Engineer: The target is the PH domain-containing protein DDB_G0287875 from Dictyostelium discoideum.

Target sequence: SKGKSGWLLRKRPGRYDKLYSVSKADKYLRLYENEDTDNDPLYELSLENSIIELKQDLHLQLTLGNSERYIFTHESESEIVSWAQELQATMN

Starting nanobody: AVQLQASGGGFVQPGGSLRLSCAASGFSFSSMIMGWFRQAPGKEREFVSNIDDGGMDIDYADSVKGRFTISRDNSKNTVYLQMNSLRAEDTATYYCARYEQWDDAFDIWGQGTQVTVSS

Here is the predicted structure of the unmutated complex.
Amino acid sequence: SKGKSGWLLRKRPGRYDKLYSVSKADKYLRLYENEDTDNDPLYELSLENSIIELKQDLHLQLTLGNSERYIFTHESESEIVSWAQELQATMN
Amino acid sequence: AVQLQASGGGFVQPGGSLRLSCAASGFSFSSMIMGWFRQAPGKEREFVSNIDDGGMDIDYADSVKGRFTISRDNSKNTVYLQMNSLRAEDTATYYCARYEQWDDAFDIWGQGTQVTVSS
């Protein structure tokens, strides 16, 4: 099915937190503590009216409609680029 | 002008409570992680707590966990620190600060508010 799942690193002061990230056609990005997505997500981020920017340092910035920002990265350049493309496509 | 203005400090007996407020202006408050720090005379500034943009992801220093609660009200551009069960060791100037993710550093600091817990 359309969508993408995988680990992303979320930027926090002085660290990155590893979150299992799931994007589906319903225009939400869900962030889980682990791969057991039967549990409730830690975050349920609406992509409606959001802005997705892939920055030069390979950090993905998601700005929600309510101005909250989430910054992600990944060890793999191709993976973070793929996430940027997936999230942008989901918003279309 | 970017400004952070902390208030709510004062003199309190051990076991008492205080609520600190930090009013922000000049930037998109709801887009920024906010933190509280403190510094006692002759000591290094130390981390107390931080809170993410939406108020969902919170860190506390071990020394204050269970006694202090950070919160924010994005509609009022204000971050708070509820301080309960205060101890003499909590005596310090308390500072609020804005986190700049691209520098991985707290880049804007308030003037601080004094908290004095008399033993």

Analyst: Every structure and outcome here is a computed prediction, and none rests on a binding measurement.

Engineer: With residues numbered sequentially along each chain, what does S31N in the binder's CDR1 do?

Analyst: It scores far below the start, which remains the baseline. Ser31 lies against target Arg69, hydrogen-bonds to it through its own backbone, and also bonds to the backbone of target Ser67. Asparagine may be too long for that arrangement, though the variant's placement is too uncertain to tell.

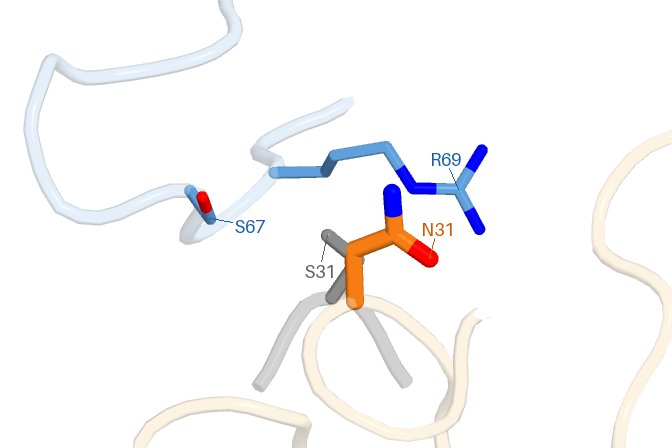
S31N beside target Ser67 and Arg69, with the old side chain gray, the new one orange and target residues blue. Here and below, any dashes link polar atoms that lie close in one sampled model; the description keeps to bonds found in a majority of the models.

Engineer: What about M32D, one position along?

Analyst: That is a large predicted loss. Met32 only grazes target Arg69, and although aspartate could in principle pair with an arginine, no reliable complex emerges. A charge may disturb hydrophobic packing that supports CDR1.

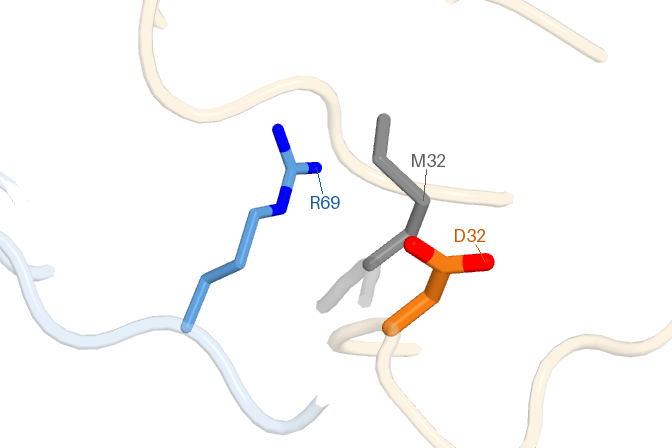
M32D with target Arg69.

Engineer: And M32T?

Analyst: It scores below the baseline. Position 32 still just brushes target Arg69, but binder Ser31 trades its hydrogen bond to target Ser67 for simple contact, and binder Asp57 loses its salt bridge and packing with target Arg12. A small polar residue may support the binding loops less well than methionine.

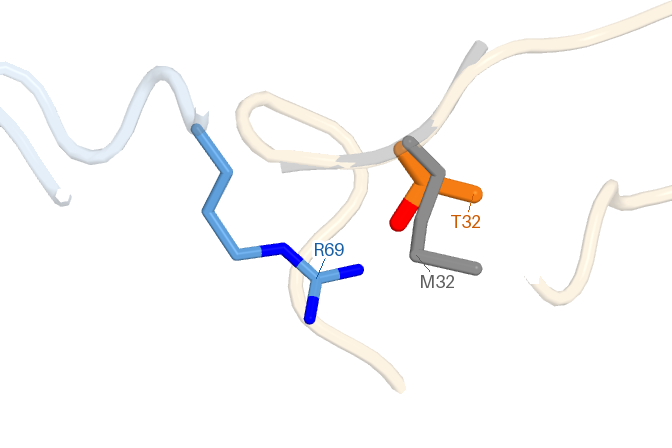
M32T with target Arg69.

Engineer: How does M32F fare?

Analyst: Predicted affinity increases sharply, and this becomes the baseline. Phe32 hardly contacts target Arg69 either, but binder Ser30 gains a hydrogen bond to the backbone of target Asn66. Together, the substitutions here suggest that a bulky hydrophobic side chain works indirectly, by holding CDR1 in shape.

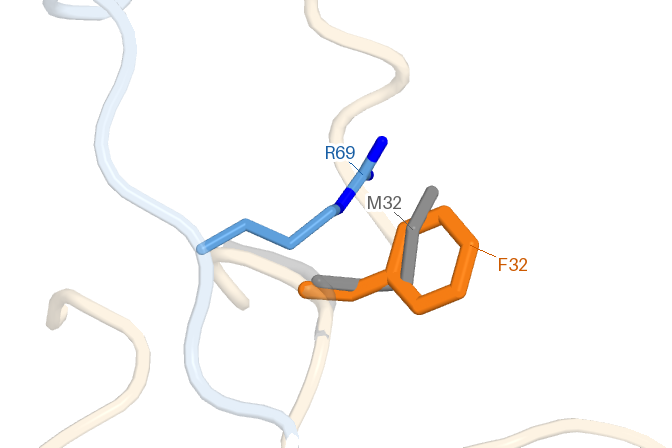
M32F with target Arg69.

Engineer: What happens with D104S in CDR3?

Analyst: The modelled interface deteriorates badly, so Asp104 stays. It rests against target Lys11 and hydrogen-bonds to the backbone of target Gly14. With serine, the binder has no dependable placement, plausibly because the shorter, neutral side chain loses both reach and attraction to the lysine.

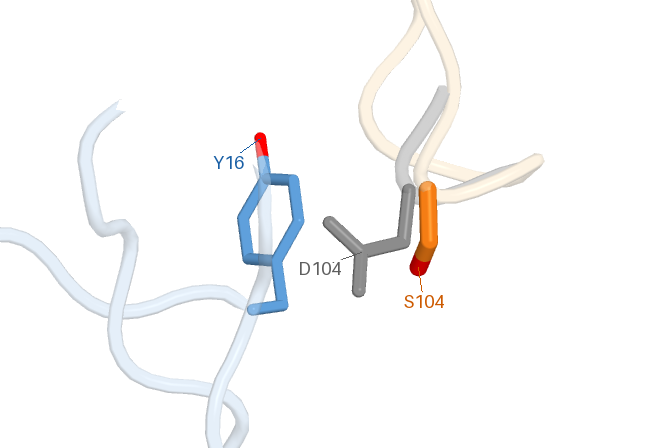
D104S with target Tyr16, the old binder laid onto the new pose.

Engineer: And N50Q in CDR2?

Analyst: It scores far below the baseline and is dropped. Asn50 hydrogen-bonds to target Arg12, whereas the glutamine variant yields no trustworthy complex. Both side chains end in an amide, so the extra methylene is the likely problem.

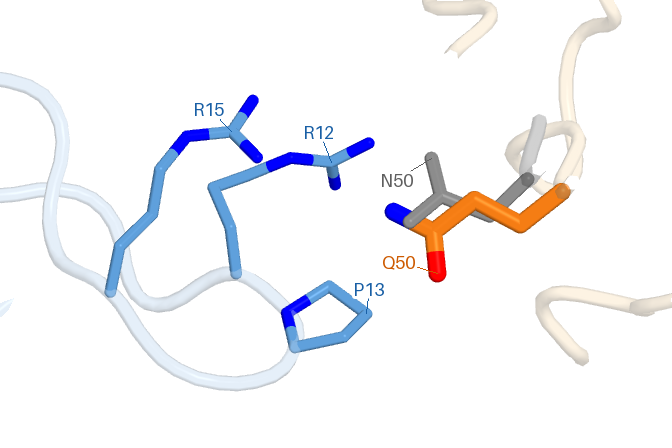
N50Q with target Arg12, Pro13 and Arg15.

Engineer: Back in CDR1, what does S28N give?

Analyst: Predicted affinity is essentially unchanged, and the baseline keeps Ser28. Either residue only skims target Ser67. Binder Ser30 gives up its bond to target Asn66 and leans on Ser67, while binder Asp53 gains contact with target Arg69. Target Gln61 parts from binder Trp102 and hydrogen-bonds to binder Gln101 instead. These exchanges may roughly cancel.

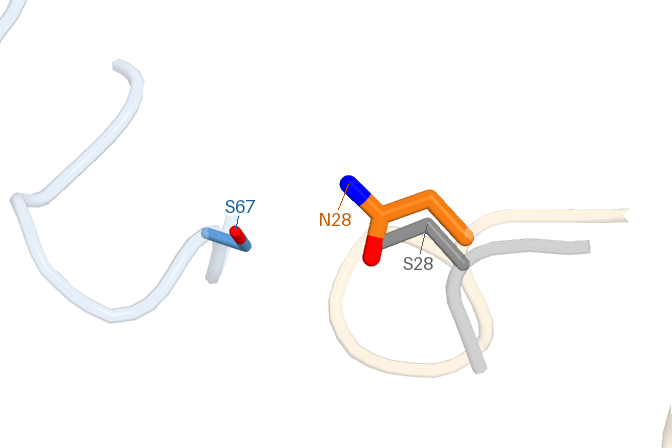
S28N with target Ser67.

Engineer: What about Y99L in CDR3?

Analyst: Predicted affinity decreases steeply, so Tyr99 is retained. Its ring sits against target Arg12 and Pro13, and with leucine the binding mode becomes uncertain. A flat aromatic face suits both arginine and proline, and a branched aliphatic side chain probably cannot replace it.

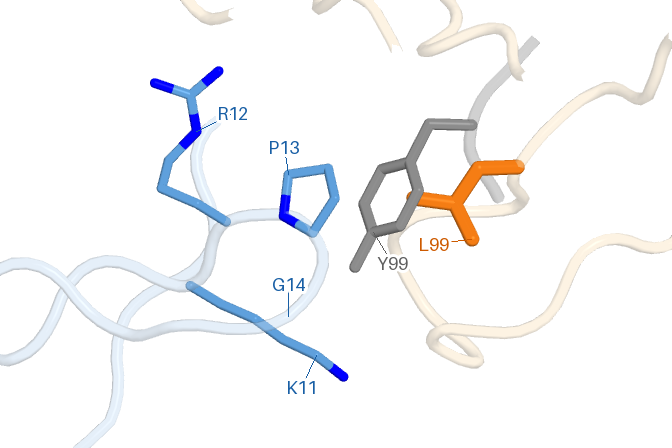
Y99L with target Lys11, Arg12, Pro13 and Gly14.

Engineer: How does S28T compare with the baseline?

Analyst: It scores above it and is carried forward. Threonine, like serine, makes only marginal contact with target Ser67, and binder Asp57 loses its hydrogen bond and packing with target Tyr43. The contacts do not explain this gain.

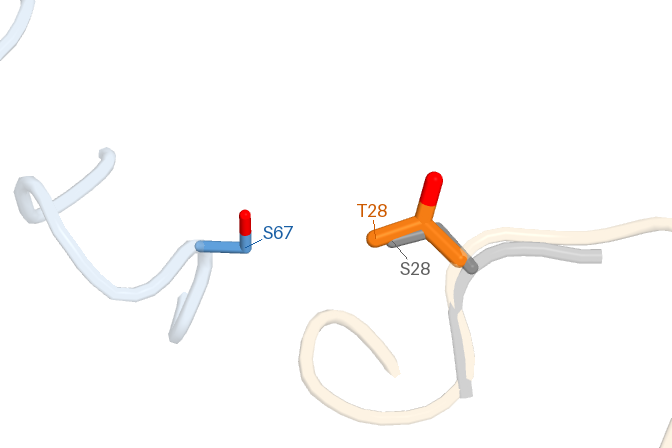
S28T with target Ser67.

Engineer: What does G54Q do in CDR2?

Analyst: This step brings a large predicted loss and is not kept. Gly54 scarcely reaches target Glu68 and Tyr70, while glutamine presses against the former and hydrogen-bonds to the latter. Binder Phe32, Asp57 and Tyr99 also gain contacts, although binder Met56 leaves target Tyr43. Added contacts therefore do not guarantee a better design. The cost may lie in fitting a long polar side chain into a tight turn.

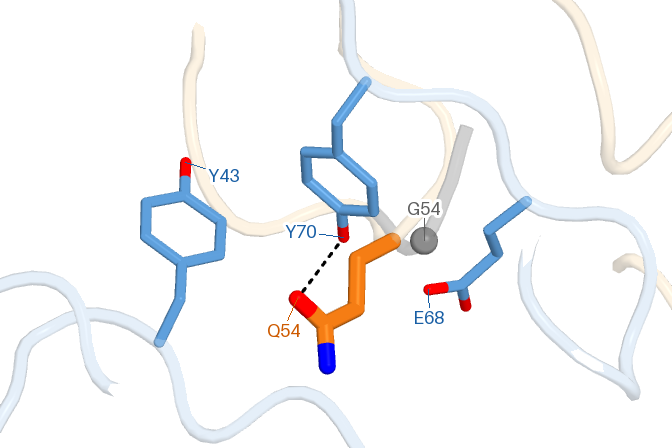
G54Q with target Tyr43, Glu68 and Tyr70.

Engineer: And N50L in CDR2 together with F106V in CDR3?

Analyst: The pair scores far below the baseline, and neither is kept. Leucine cannot make the hydrogen bond from Asn50 to target Arg12, and valine lacks the ring that Phe106 sets against target Pro13. No convincing complex is predicted, and either substitution, or both, could be responsible.

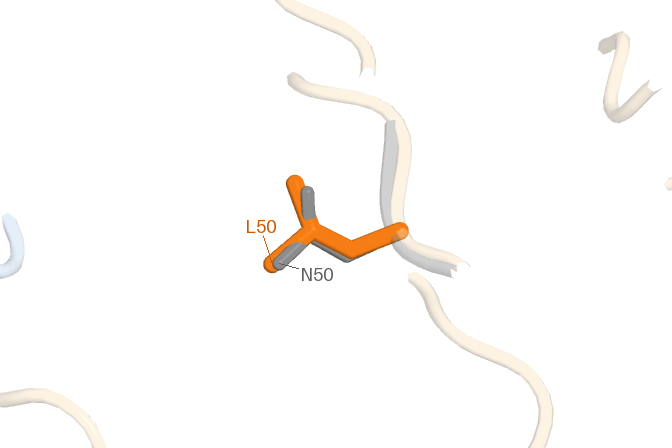
N50L, the old binder laid onto the new pose, with no target residue close enough to draw.

Engineer: What about G54N with D59Q, both in CDR2?

Analyst: The modelled interface deteriorates severely, leaving the baseline as it is. Asn54 contacts target Glu68 and bonds to Tyr70, as glutamine does. Asp59 forms salt bridges with target Arg12 and Arg15, whereas neutral Gln59 merely brushes Arg15. Binder Asn50 and the Asp57 backbone lose their hydrogen bonds to Arg12, and Asp57 loses its bridge to target Arg10. New salt bridges from binder Asp52, Asp57 and Glu100 apparently do not compensate. Removing a charge from this basic patch is a plausible cause, but Asn54 may contribute too.

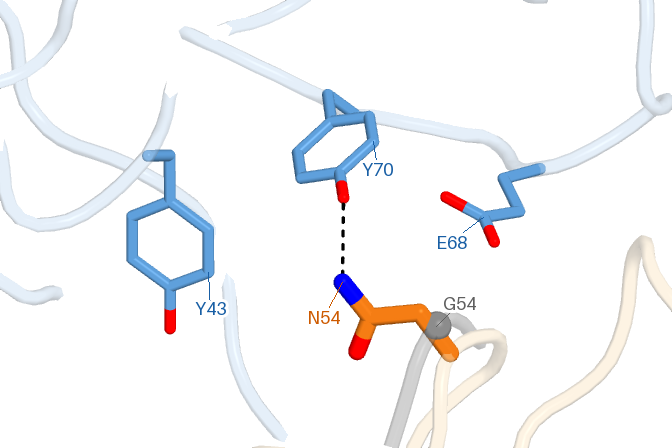
G54N with target Tyr43, Glu68 and Tyr70.

Engineer: How does G54A do alongside Q101W in CDR3?

Analyst: The pair gives a predicted gain and becomes the baseline. Ala54 only lightly touches target Tyr43, Glu68 and Tyr70. Where Gln101 rests on target Ile71, Trp101 spreads across Lys55, His59 and Ile71 and hydrogen-bonds to target Gln61. It takes that patch over from binder Trp102, which shifts to target Gln56. The indole offers a broad surface and a hydrogen-bond donor, which may suit this mixed patch, but neither substitution is tested alone.

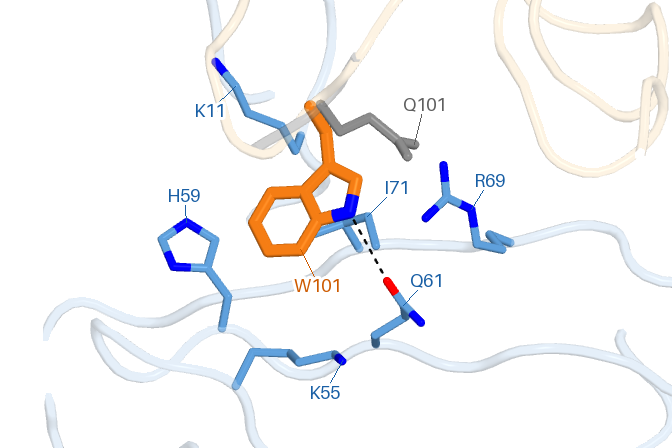
Q101W with target Lys55, His59, Gln61 and Ile71 among the residues drawn.

Engineer: And W102H, next door?

Analyst: Predicted affinity increases slightly, and the substitution is kept. Trp102 lies against target Gln56, while histidine has no consistent partner on the target. With Trp101 covering the patch, a smaller, more polar neighbour may be easier to accommodate, though the contacts give no clear reason.

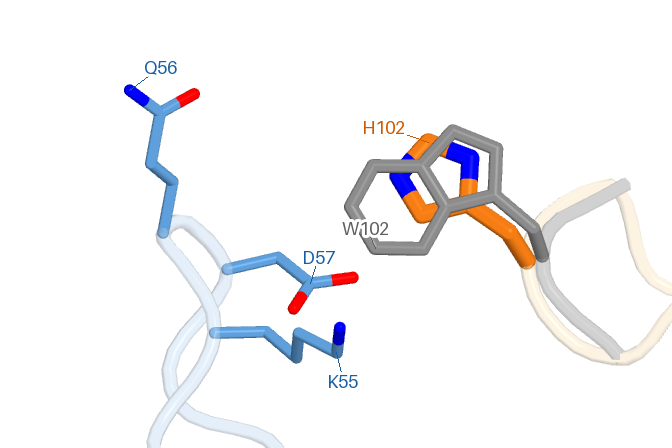
W102H with target Lys55, Gln56 and Asp57.

Engineer: Which design ranks highest overall?

Analyst: The one combining S28T, M32F, G54A, Q101W and W102H. It scores far above the start, and its interface is predicted with confidence.

Its sequence: AVQLQASGGGFVQPGGSLRLSCAASGFTFSSFIMGWFRQAPGKEREFVSNIDDAGMDIDYADSVKGRFTISRDNSKNTVYLQMNSLRAEDTATYYCARYEWHDDAFDIWGQGTQVTVSS

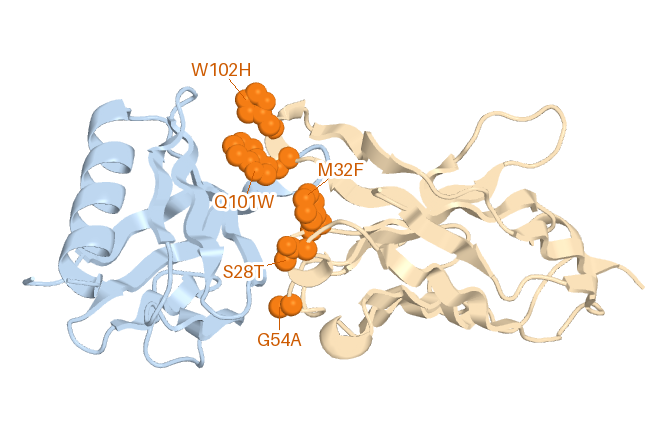
The whole final complex, with the target pale blue, the binder pale orange and side chains that differ from the start as orange spheres.

Engineer: So what does this target want from a binder?

Analyst: The predictions favor acidic side chains facing its basic stretch: binder Asp52, Asp57 and Asp59 for the patch of target Arg10, Arg12 and Arg15, and binder Asp104 for target Lys11. They also favor a short amide at binder position 50 for Arg12, and a hydrophobic cradle of binder Ile33, Tyr99 and Phe106 around target Pro13.

The binder's small polar Ser30, Ser31 and Asp53 hydrogen-bond along the target backbone from Asn66 to Arg69. Phenylalanine at 32 and threonine at 28 appear to help indirectly. Tryptophan at 101, favored together with alanine at 54, covers target Lys55, His59 and Ile71, and histidine then does slightly better than tryptophan at 102.

The predictions argue against enlarging Ser31 to asparagine, lengthening Asn50, placing a small polar or charged residue at 32, putting glutamine at 54, or losing the ring at 99 or the acid at 104. Leu50, Val106, Asn54 and Gln59 also warrant caution, though the evidence against them comes only from paired substitutions.